Antibody swaps against a NO VEIN domain protein

The target is a NO VEIN domain-containing protein from Actinomycetes: MAEPRRRRPGRGYRLNTAERLAIEQHAVRLACQYLEELQFTTIKDVGSTESYDIDARKEGQRLYVEVKGTVSAGAEVILTKAEVDLHKACYPNTALIVVHSITLARGEKPVASGGILTVISPWAPGDAALTPIAYRYAVEGH

The starting antibody Fv, numbered sequentially along each chain: VH: EVQLQESGAELVRPGTSVKMSCKAAGYTFTDYVMGWVKQRPGHGLEWIGDIALENGKTNYNEKFKGKATLTADTSSSTAYMQLSSLTSEDSALYYCARLSVKRPSYYDYWGQGTLVTVSA VL: DIVMTQSPASLSASVGETVTITCRASENIVNNLTWYQQKQGKSPQLLVYNANNLAEGVPSRFSGSGSGTQFSLKINSLQPEDFGSYYCQHNLFMQMTFGTGTKLEIK

The predicted pose of the binder on its target:
């Protein structure tokens, strides 16, 4: 969604690929900065197609960290089933960091700045807080 | 109408174990995390640990590892805490409390407390 | 470990006065600070969450503020039902810590 996304469009109705990447990279950078301030060593999960995940480690402690960046107030985020399943299974070694209210300077080379962190850890995404938004339907059985 | 009903007061001897319960009503038990908190006069509130009720995963304060054991029975919507090797330091009021799911950084509902008295 | 230092430990005040209680965290907890009220003989009750959000049913004379490492709870125009103990708390990174408490007594 959007912002939470996305029902009263403004100028430039949607973020383009470069803008989404700028927001995501900025959010992960701020999340890593915060975790490192708290003495964690952070390892970014390369190859994710949906969002960056951080493996954060501190003596005797390991966290799986999901990071979401948005220009909106961040009242809701989109999670895949895999993300939900991981964080339920790995509780209490889990965190969600939402970097919201990010300022985006649009243009030829978009720049993200600012942002306010919401940090939830340990994090167990309970079914009461989840709404399904998509299903895969098998059209051809065998 | 969330309700957390804890078991009654316990008078127990040093060196024994005690198991107390926290029965939940008014919500879907397995959607939440249940925490346990100790209160002694003059010592304020002290976190013991929590249990994620969907899968039974626990998180303990290091001070209470080996002292407290958290379990649950989802069919009866009841969380349990067992304290072992009791000493007079374990005499306290023990609360269960539900962790909020939307921003699970705080306890939104508390039980009435179980008083444990350890005396020789 | 993140240590929560709460001050004052106790305080006497009259009905109608305004009081402020502080809570300091040893590390940056962003806004993950909760205030609980505990009246004598009762369980703790949620008062403020995420540093400055009042829980349902809490009178507007209560307000929370702060972020990072320094937080305050302010009670304007104290009422007789406000006397009791107040605790701050954080829950981050597999740790939950309560402050040592502030006992608010009638003068």
């Amino acid at each position: 969604m959007a912002e939470p996304r996305r029902r009263r469009p403004g100028r430039g109705y949607r973020l383009n690929t470069a803008e989404r990447l700028a927001i995501e990279q900025h959010a992960v950078r701020l999340a890593c900065q915060y975790l490192e301030e708290l003495q964690f060593t952070t390892i970014k999960d390369v190859g994710s197609t949906e969002s960056y995940d951080i493996d954060a480690r501190k003596e005797g402690q390991r966290l799986y960290v999901e990071v979401k960046g948005t220009v909106s107030a961040g009242a809701e985020v989109i999670l895949t089933k895999a993300e939900v399943d991981l964080h339920k299974a790995c509780y209490p070694n889990t965190a969600l960091i939402v970097v919201h209210s990010i300022t985006l300077a649009r243009g030829e080379k978009p720049v993200a700045s600012g942002g306010i962190l919401t940090v939830i850890s340990p994090w167990a995404p309970g079914d009461a807080a989840l709404t399904p938004i998509a299903y895969r339907y098998a059209v051809e059985g065998h | 109408e969330v309700q957390l009903q804890e078991s009654g007061a316990e008078l127990v001897r040093p060196g024994t174990s005690v198991k107390m319960s926290c029965k939940a009503a008014g919500y879907t038990f397995t959607d939440y995390v249940m925490g346990w908190v100790k209160q002694r006069p003059g010592h304020g509130l002290e976190w013991i640990g929590d249990i994620a009720l969907e899968n039974g995963k626990t998180n303990y304060n290091e001070k209470f590892k080996g002292k407290a054991t958290l379990t649950a029975d989802t069919s009866s919507s009841t969380a349990y805490m067992q304290l072992s090797s009791l000493t007079s330091e374990d005499s306290a009021l023990y609360y269960c409390a539900r962790l909020s799911v939307k921003r699970p950084s705080y306890y939104d509902y508390w039980g009435q407390g179980t008083l444990v008295t350890v005396s020789a | 470990d993140i240590v929560m230092t709460q001050s004052p430990a106790s305080l006497s005040a009259s009905v109608g006065e305004t009081v402020t209680i502080t809570c300091r965290a040893s590390e940056n907890i962003v806004n993950n600070l909760t205030w609980y009220q505990q009246k004598q003989g009762k369980s703790p009750q949620l008062l403020v969450y995420n540093a400055n959000n009042l829980a349902e049913g809490v009178p507007s004379r209560f307000s929370g503020s702060g972020s990072g490492t320094q937080f305050s709870l302010k009670i304007n125009s104290l009422q007789p039902e406000d006397f009791g103990s107040y605790y701050c708390q954080h829950n981050l990174f597999m740790q939950m810590t309560f402050g040592t408490g502030t006992k608010l007594e009638i003068k």

Nothing here is measured in a lab; structures and outcomes alike are computed predictions.

1. Q: The first template (the best design so far) is the starting Fv. VH E54 in CDR-H2 forms a salt bridge with target K88, and VL N32 in CDR-L1 hydrogen-bonds to the target V119 backbone. What do E54A and N32W do together?

A: The pair is predicted to be strongly deleterious. No reliable binding pose emerges. Alanine cannot make the salt bridge and tryptophan may crowd the target's strand, so either swap could be responsible.

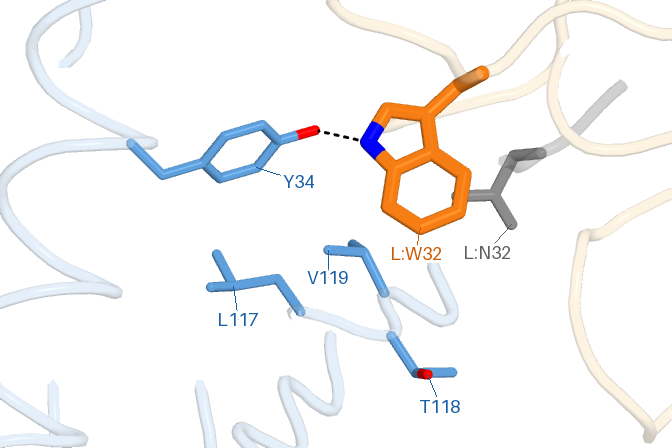
VL N32W near target Y34, L117, T118 and V119, with the old side chain gray, the new one orange and the target blue. Each close-up shows one of several predicted models, with close polar atoms joined by dashes; the text goes by what most predictions agree on, which may be fewer bonds.

2. Q: VL N91 in CDR-L3 grazes target S121 and P122. What if N91G accompanies VL N32L, at the residue bonded to target V119?

A: The predicted effect is strongly deleterious, and the complex cannot be modelled with confidence. Leucine has no hydrogen-bonding side chain, and glycine may loosen the loop.

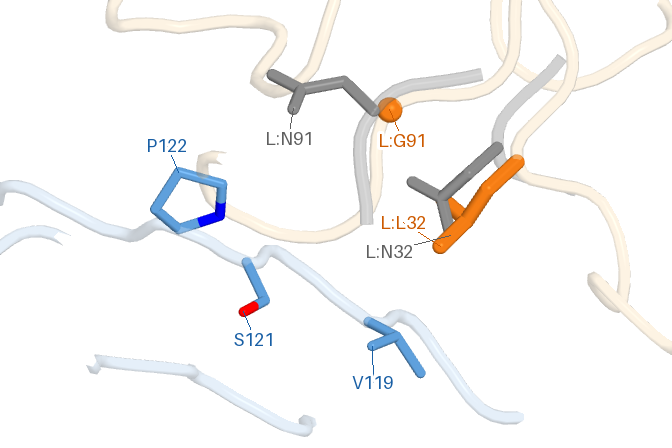
VL N32L and N91G, laid onto the template's pose, near target V119, S121 and P122.

3. Q: VL L92 rests on target V119. VL F93 sits among target Y34, L35, L38, F40, L63 and V119, its backbone bonding to Q61 and S121. How do L92E and F93L fare?

A: This variant is predicted to be highly deleterious, with no dependable pose. A charge beside a hydrophobic pocket is probably costly, and leucine may fill that pocket less well.

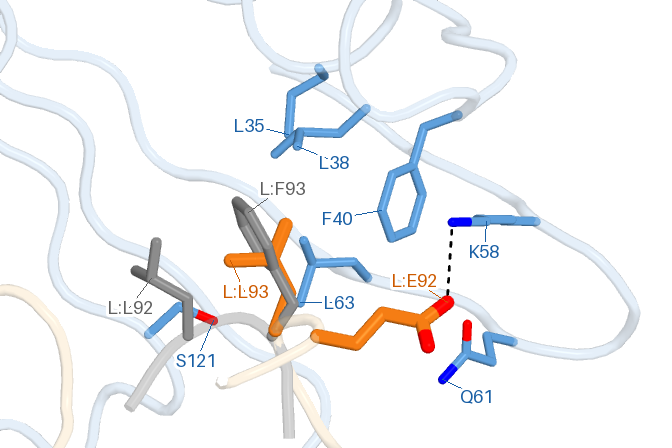
VL L92E and F93L near target L35, L38, F40, Q61 and L63.

4. Q: VL N28 lies against helical target Y34 and bonds to it through its own backbone, while VL I29 only brushes it. What about N28I and I29F?

A: These swaps are predicted to be deleterious. VL I28 loses Y34 and only skims target L38, and F29 adds little. VL E27 and N32 also lose contacts, suggesting that CDR-L1 shifts.

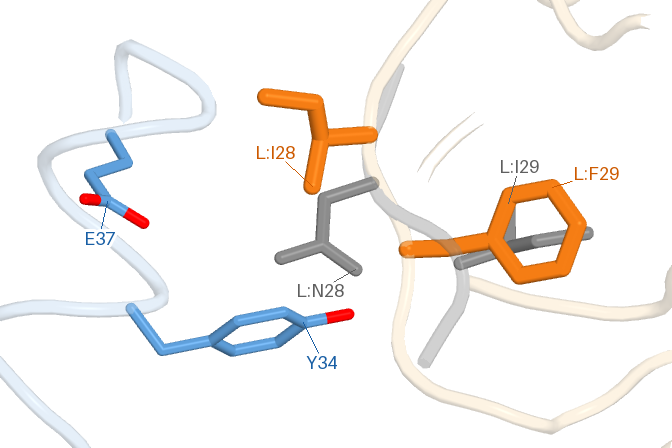
VL N28I and I29F near target Y34 and E37.

5. Q: VL E27 lies against target L38, beside VL N28 on target Y34. What follows from E27D and N28Q?

A: Though conservative, the pair is predicted to be deleterious. VL D27 still touches L38, and Q28 keeps the backbone bond but stops packing against Y34. Side-chain length may matter along this helix.

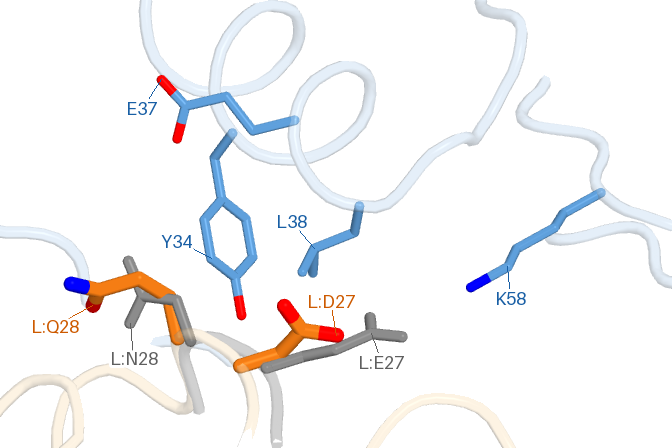
VL E27D and N28Q near target Y34, E37, L38 and K58.

6. Q: VH K57 bonds to the target A89 backbone and lies on Y91, while VL F93 fills the hydrophobic pocket. What happens with K57E and F93M?

A: A strongly deleterious effect is predicted. VH E57 loses the bond and hardly reaches Y91; VL M93 stays in the pocket but loses target Y34 and V119. Glutamate probably suits the backbone oxygens at this helix end poorly, though its share of the damage is not isolated.

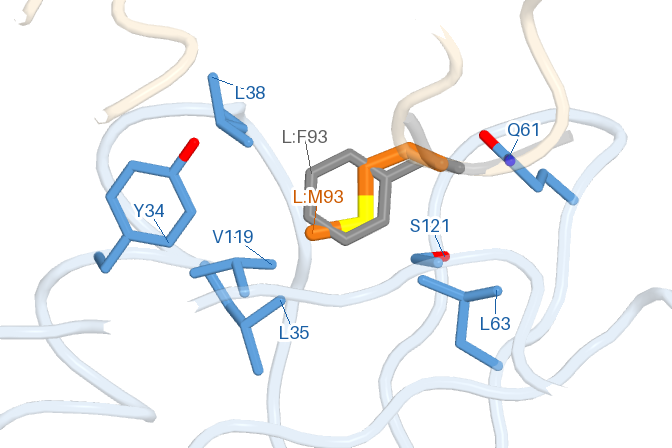
VL F93M among target Y34, L35, L38, L63 and V119.

7. Q: In CDR-H2, VH D50 hydrogen-bonds to target Y91, and VH N55 to the target K88 backbone. How do D50F and N55D compare?

A: They are predicted to be deleterious. VH F50 meets target P92 instead, D55 has no steady contact, and the VH E54 salt bridge disappears. Aspartate cannot donate a hydrogen bond as asparagine does, which may unseat the loop.

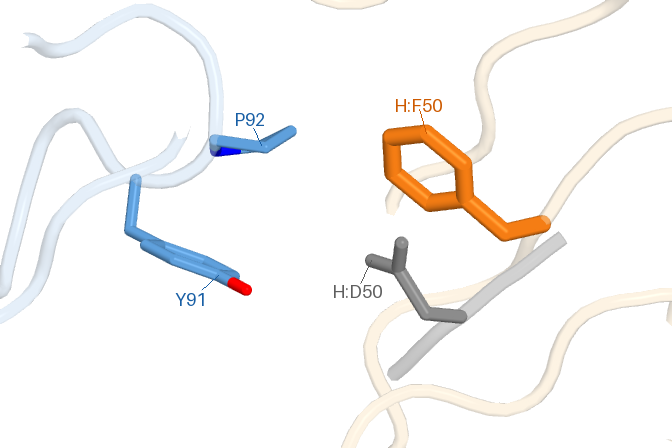
VH D50F near target Y91 and P92.

8. Q: VH N59 touches target P92, and VL N32 bonds to target V119. What of N59S with N32F?

A: The combination is predicted to be severely deleterious and yields no trustworthy pose. Another large hydrophobic replacement for VL N32 hints at limited room there, although each has come with a second swap.

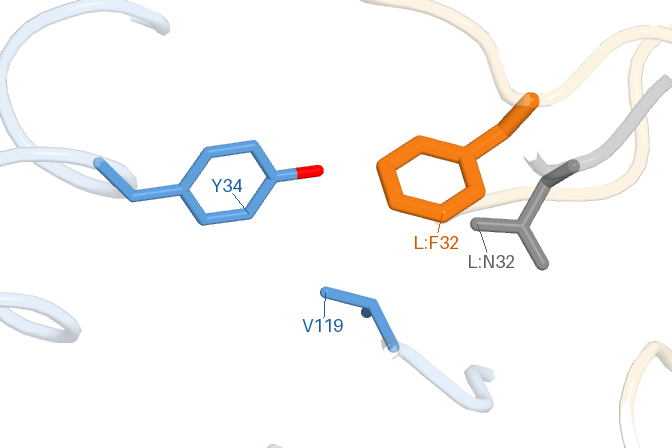
VL N32F near target Y34 and V119.

9. Q: VH Y32 in CDR-H1 grazes target A128, as VL N91 does target S121 and P122. What do Y32W and N91L bring?

A: The variant is predicted to be neutral. VL L91 settles on P122, VH W32 has no steady partner, and VH D50 loses its bond to target Y91. VH D31 also moves away from the like-charged target D127, so small gains and losses may cancel.

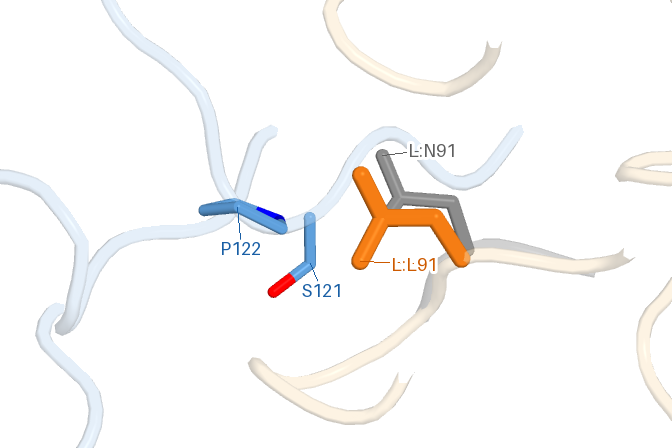
VL N91L near target S121 and P122.

10. Q: VL V30 contacts target Y34 and L117, and VL M94 lies against target Q61, P92 and N93. What is the effect of V30L and M94Q?

A: The pair is predicted to be beneficial and joins the template. VL L30 reaches target V119 as well. VL Q94 hydrogen-bonds to target Q61, N93 and the R62 backbone, while touching L63 and P92. An amide seems suited to this polar rim, though either swap may supply the gain.

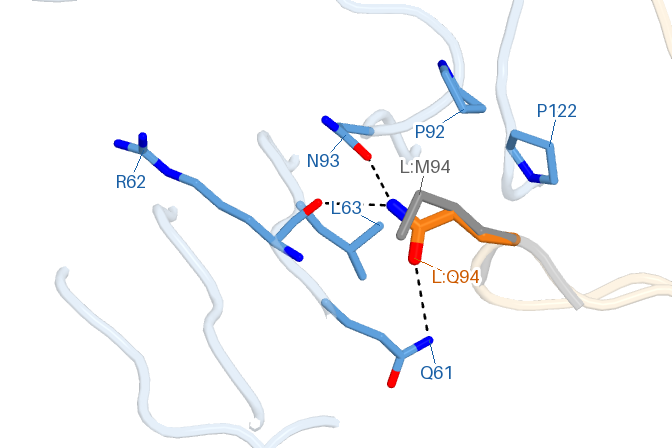
VL M94Q among target Q61, R62, L63, P92 and N93.

11. Q: VH A52 and K57 both touch target Y91, and K57 bonds to the target A89 backbone. What do A52F and K57R change?

A: The prediction is beneficial, and both swaps are carried forward. VH F52 spreads across target K88, Y91, A124 and G126, while VH R57 bonds to the backbones of both A89 and Y91. The ring likely covers surface beyond alanine's reach, and arginine offers more hydrogen-bond donors.

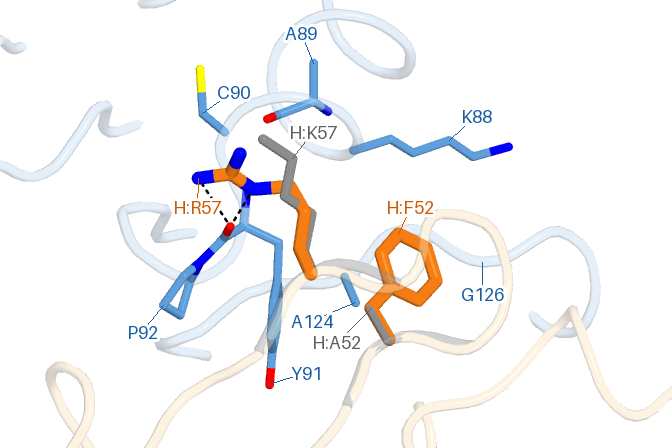
VH A52F and K57R near target K88, A89, Y91, A124 and G126.

12. Q: VH D31 now contacts target D127 and A128, and VL L92 rests on target V119. How does the template take D31E and L92F?

A: These swaps are predicted to be neutral. VH E31 keeps the same contacts, including the like-charge approach to D127. VL F92 gains target L38, F40 and S121, but VL F93 loses Y34, L35 and L38. The rings apparently compete for one pocket.

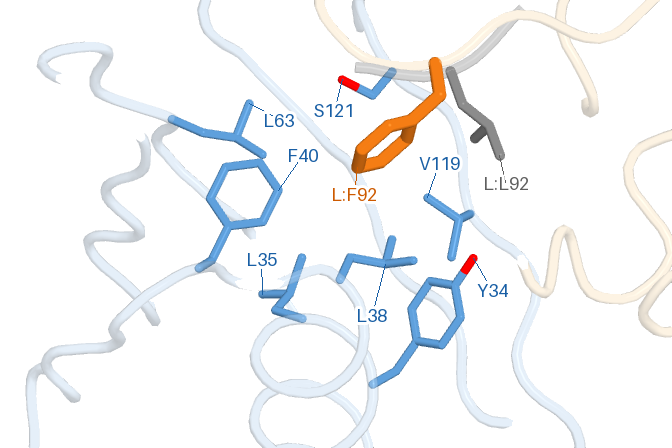
VL L92F among target Y34, L38, F40, V119 and S121.

13. Q: VH R57 bonds to the backbones of target A89 and Y91, and VL I29 brushes target Y34. What results from R57L and I29V?

A: A neutral outcome is predicted. VH L57 gives up the bonds but still packs against both residues, and VL V29 remains peripheral. Covering Y91 may therefore matter more here than positive charge.

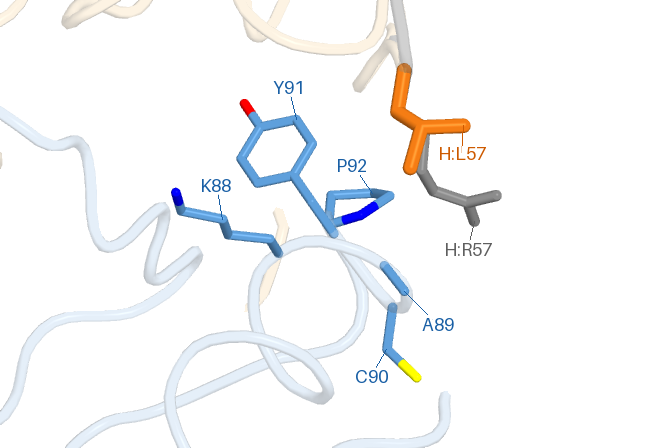
VH R57L near target K88, A89, Y91 and P92.

14. Q: VH V33 lies on target Y91, while VL N32 now only grazes target V119. What about V33Q and N32S?

A: The variant is predicted to be deleterious. VH Q33 bonds to Y91 and reaches target A124, but VH D50 loses its own Y91 bond and VL S32 has no steady contact. These changes do not clearly explain the decline.

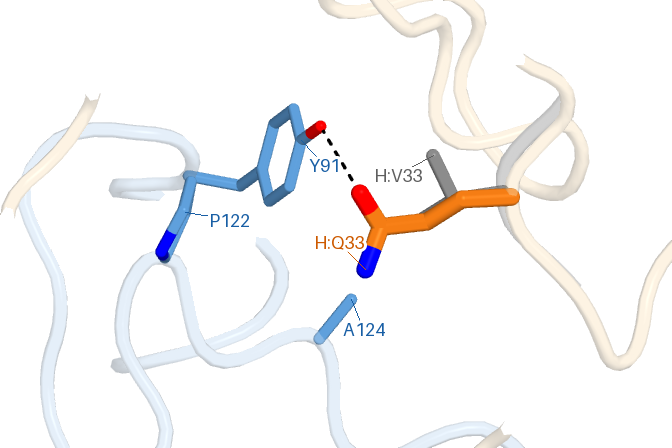
VH V33Q near target Y91, P122 and A124.

15. Q: VL L30 sits on target Y34 and L117, near VL N32 at target V119. How do L30N and N32M perform?

A: Together they are predicted to be deleterious. VL N30 trades its packing for a bond to the L117 backbone, and VL M32 touches target T118 and V119. Lost hydrophobic cover is a plausible cause, as is replacing N32.

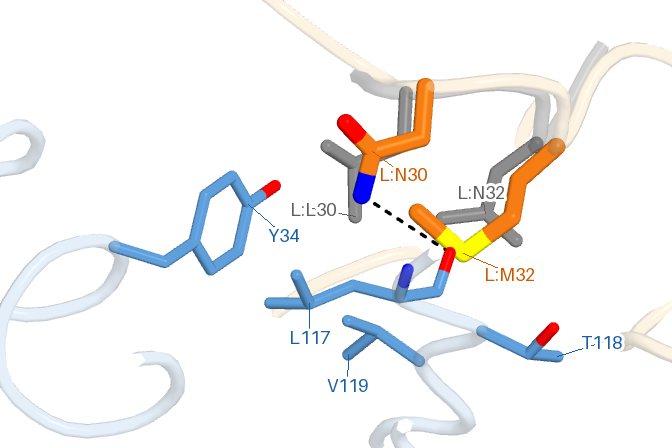
VL L30N and N32M near target Y34, L117, T118 and V119.

16. Q: VH D50 bonds to target Y91, and VL F93 occupies the pocket. What if D50H is paired with F93M?

A: This pairing is predicted to be neutral. VH H50 scarcely touches Y91, while VL M93 retains target L35, L38, F40 and backbone bonds to Q61 and S121. This points toward VH K57E as the problem in variant 6, although the template has since changed.

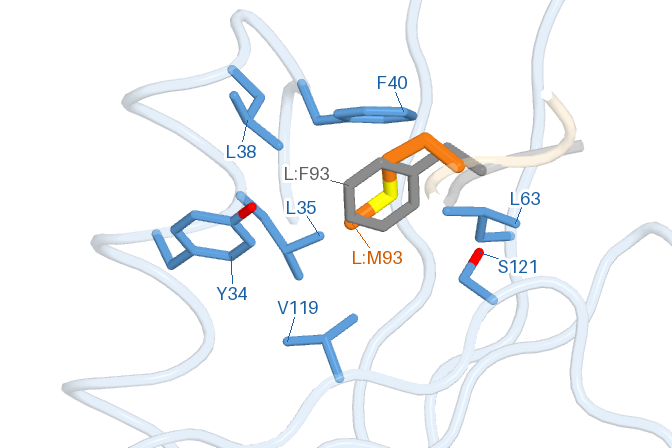
VL F93M among target L35, L38, F40, L63 and S121.

17. Q: VH V33 lies on target Y91, and VH S100 in CDR-H3 has no steady contact. What comes of V33F and S100D?

A: The swaps are predicted to be beneficial, and both are kept. VH F33 covers Y91 and target A124, while D100 still has no steady partner. Near target D127, VH D31 withdraws and VH E54 gains a backbone bond. Aromatic packing is a likely contributor, but D100 could act indirectly.

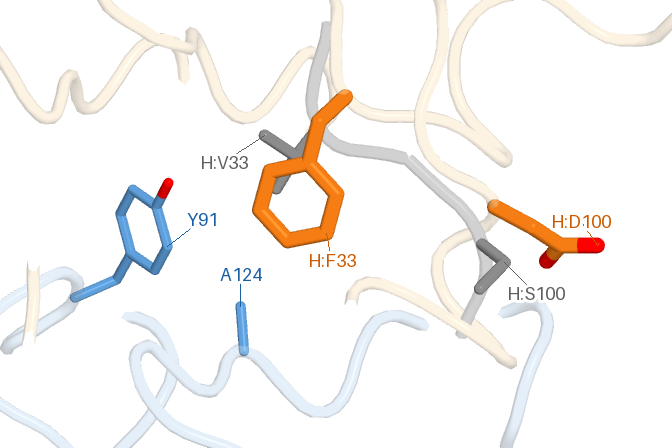
VH V33F and S100D near target Y91 and A124.

The best design carries VH V33F, A52F, K57R and S100D with VL V30L and M94Q, and is predicted to be far better than the start: VH: EVQLQESGAELVRPGTSVKMSCKAAGYTFTDYFMGWVKQRPGHGLEWIGDIFLENGRTNYNEKFKGKATLTADTSSSTAYMQLSSLTSEDSALYYCARLDVKRPSYYDYWGQGTLVTVSA VL: DIVMTQSPASLSASVGETVTITCRASENILNNLTWYQQKQGKSPQLLVYNANNLAEGVPSRFSGSGSGTQFSLKINSLQPEDFGSYYCQHNLFQQMTFGTGTKLEIK

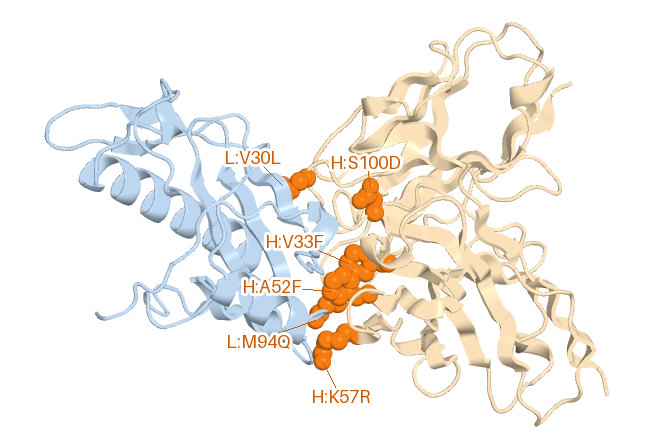
The final complex, with the target pale blue, the binder pale orange and the changed side chains as orange spheres.

What does this target want? The predictions favor covering two hydrophobic areas. The target pocket around L35, L38 and F40 takes phenylalanine at VL 93, or methionine in one setting, with leucine at VL 30 covering nearby Y34, L117 and V119. Target Y91 and A124 favor aromatic rings at VH 33 and 52, flanked by arginine or leucine at VH 57.

At the edges, the predictions favor glutamine at VL 94, VH E54 and N55 against target K88, and the original VL E27, N28 and N32. They argue against replacing VL N32, especially with a bulky residue, and against acids at VL 92, VH 55 or VH 57. Because every variant carries two swaps, these preferences remain inferences.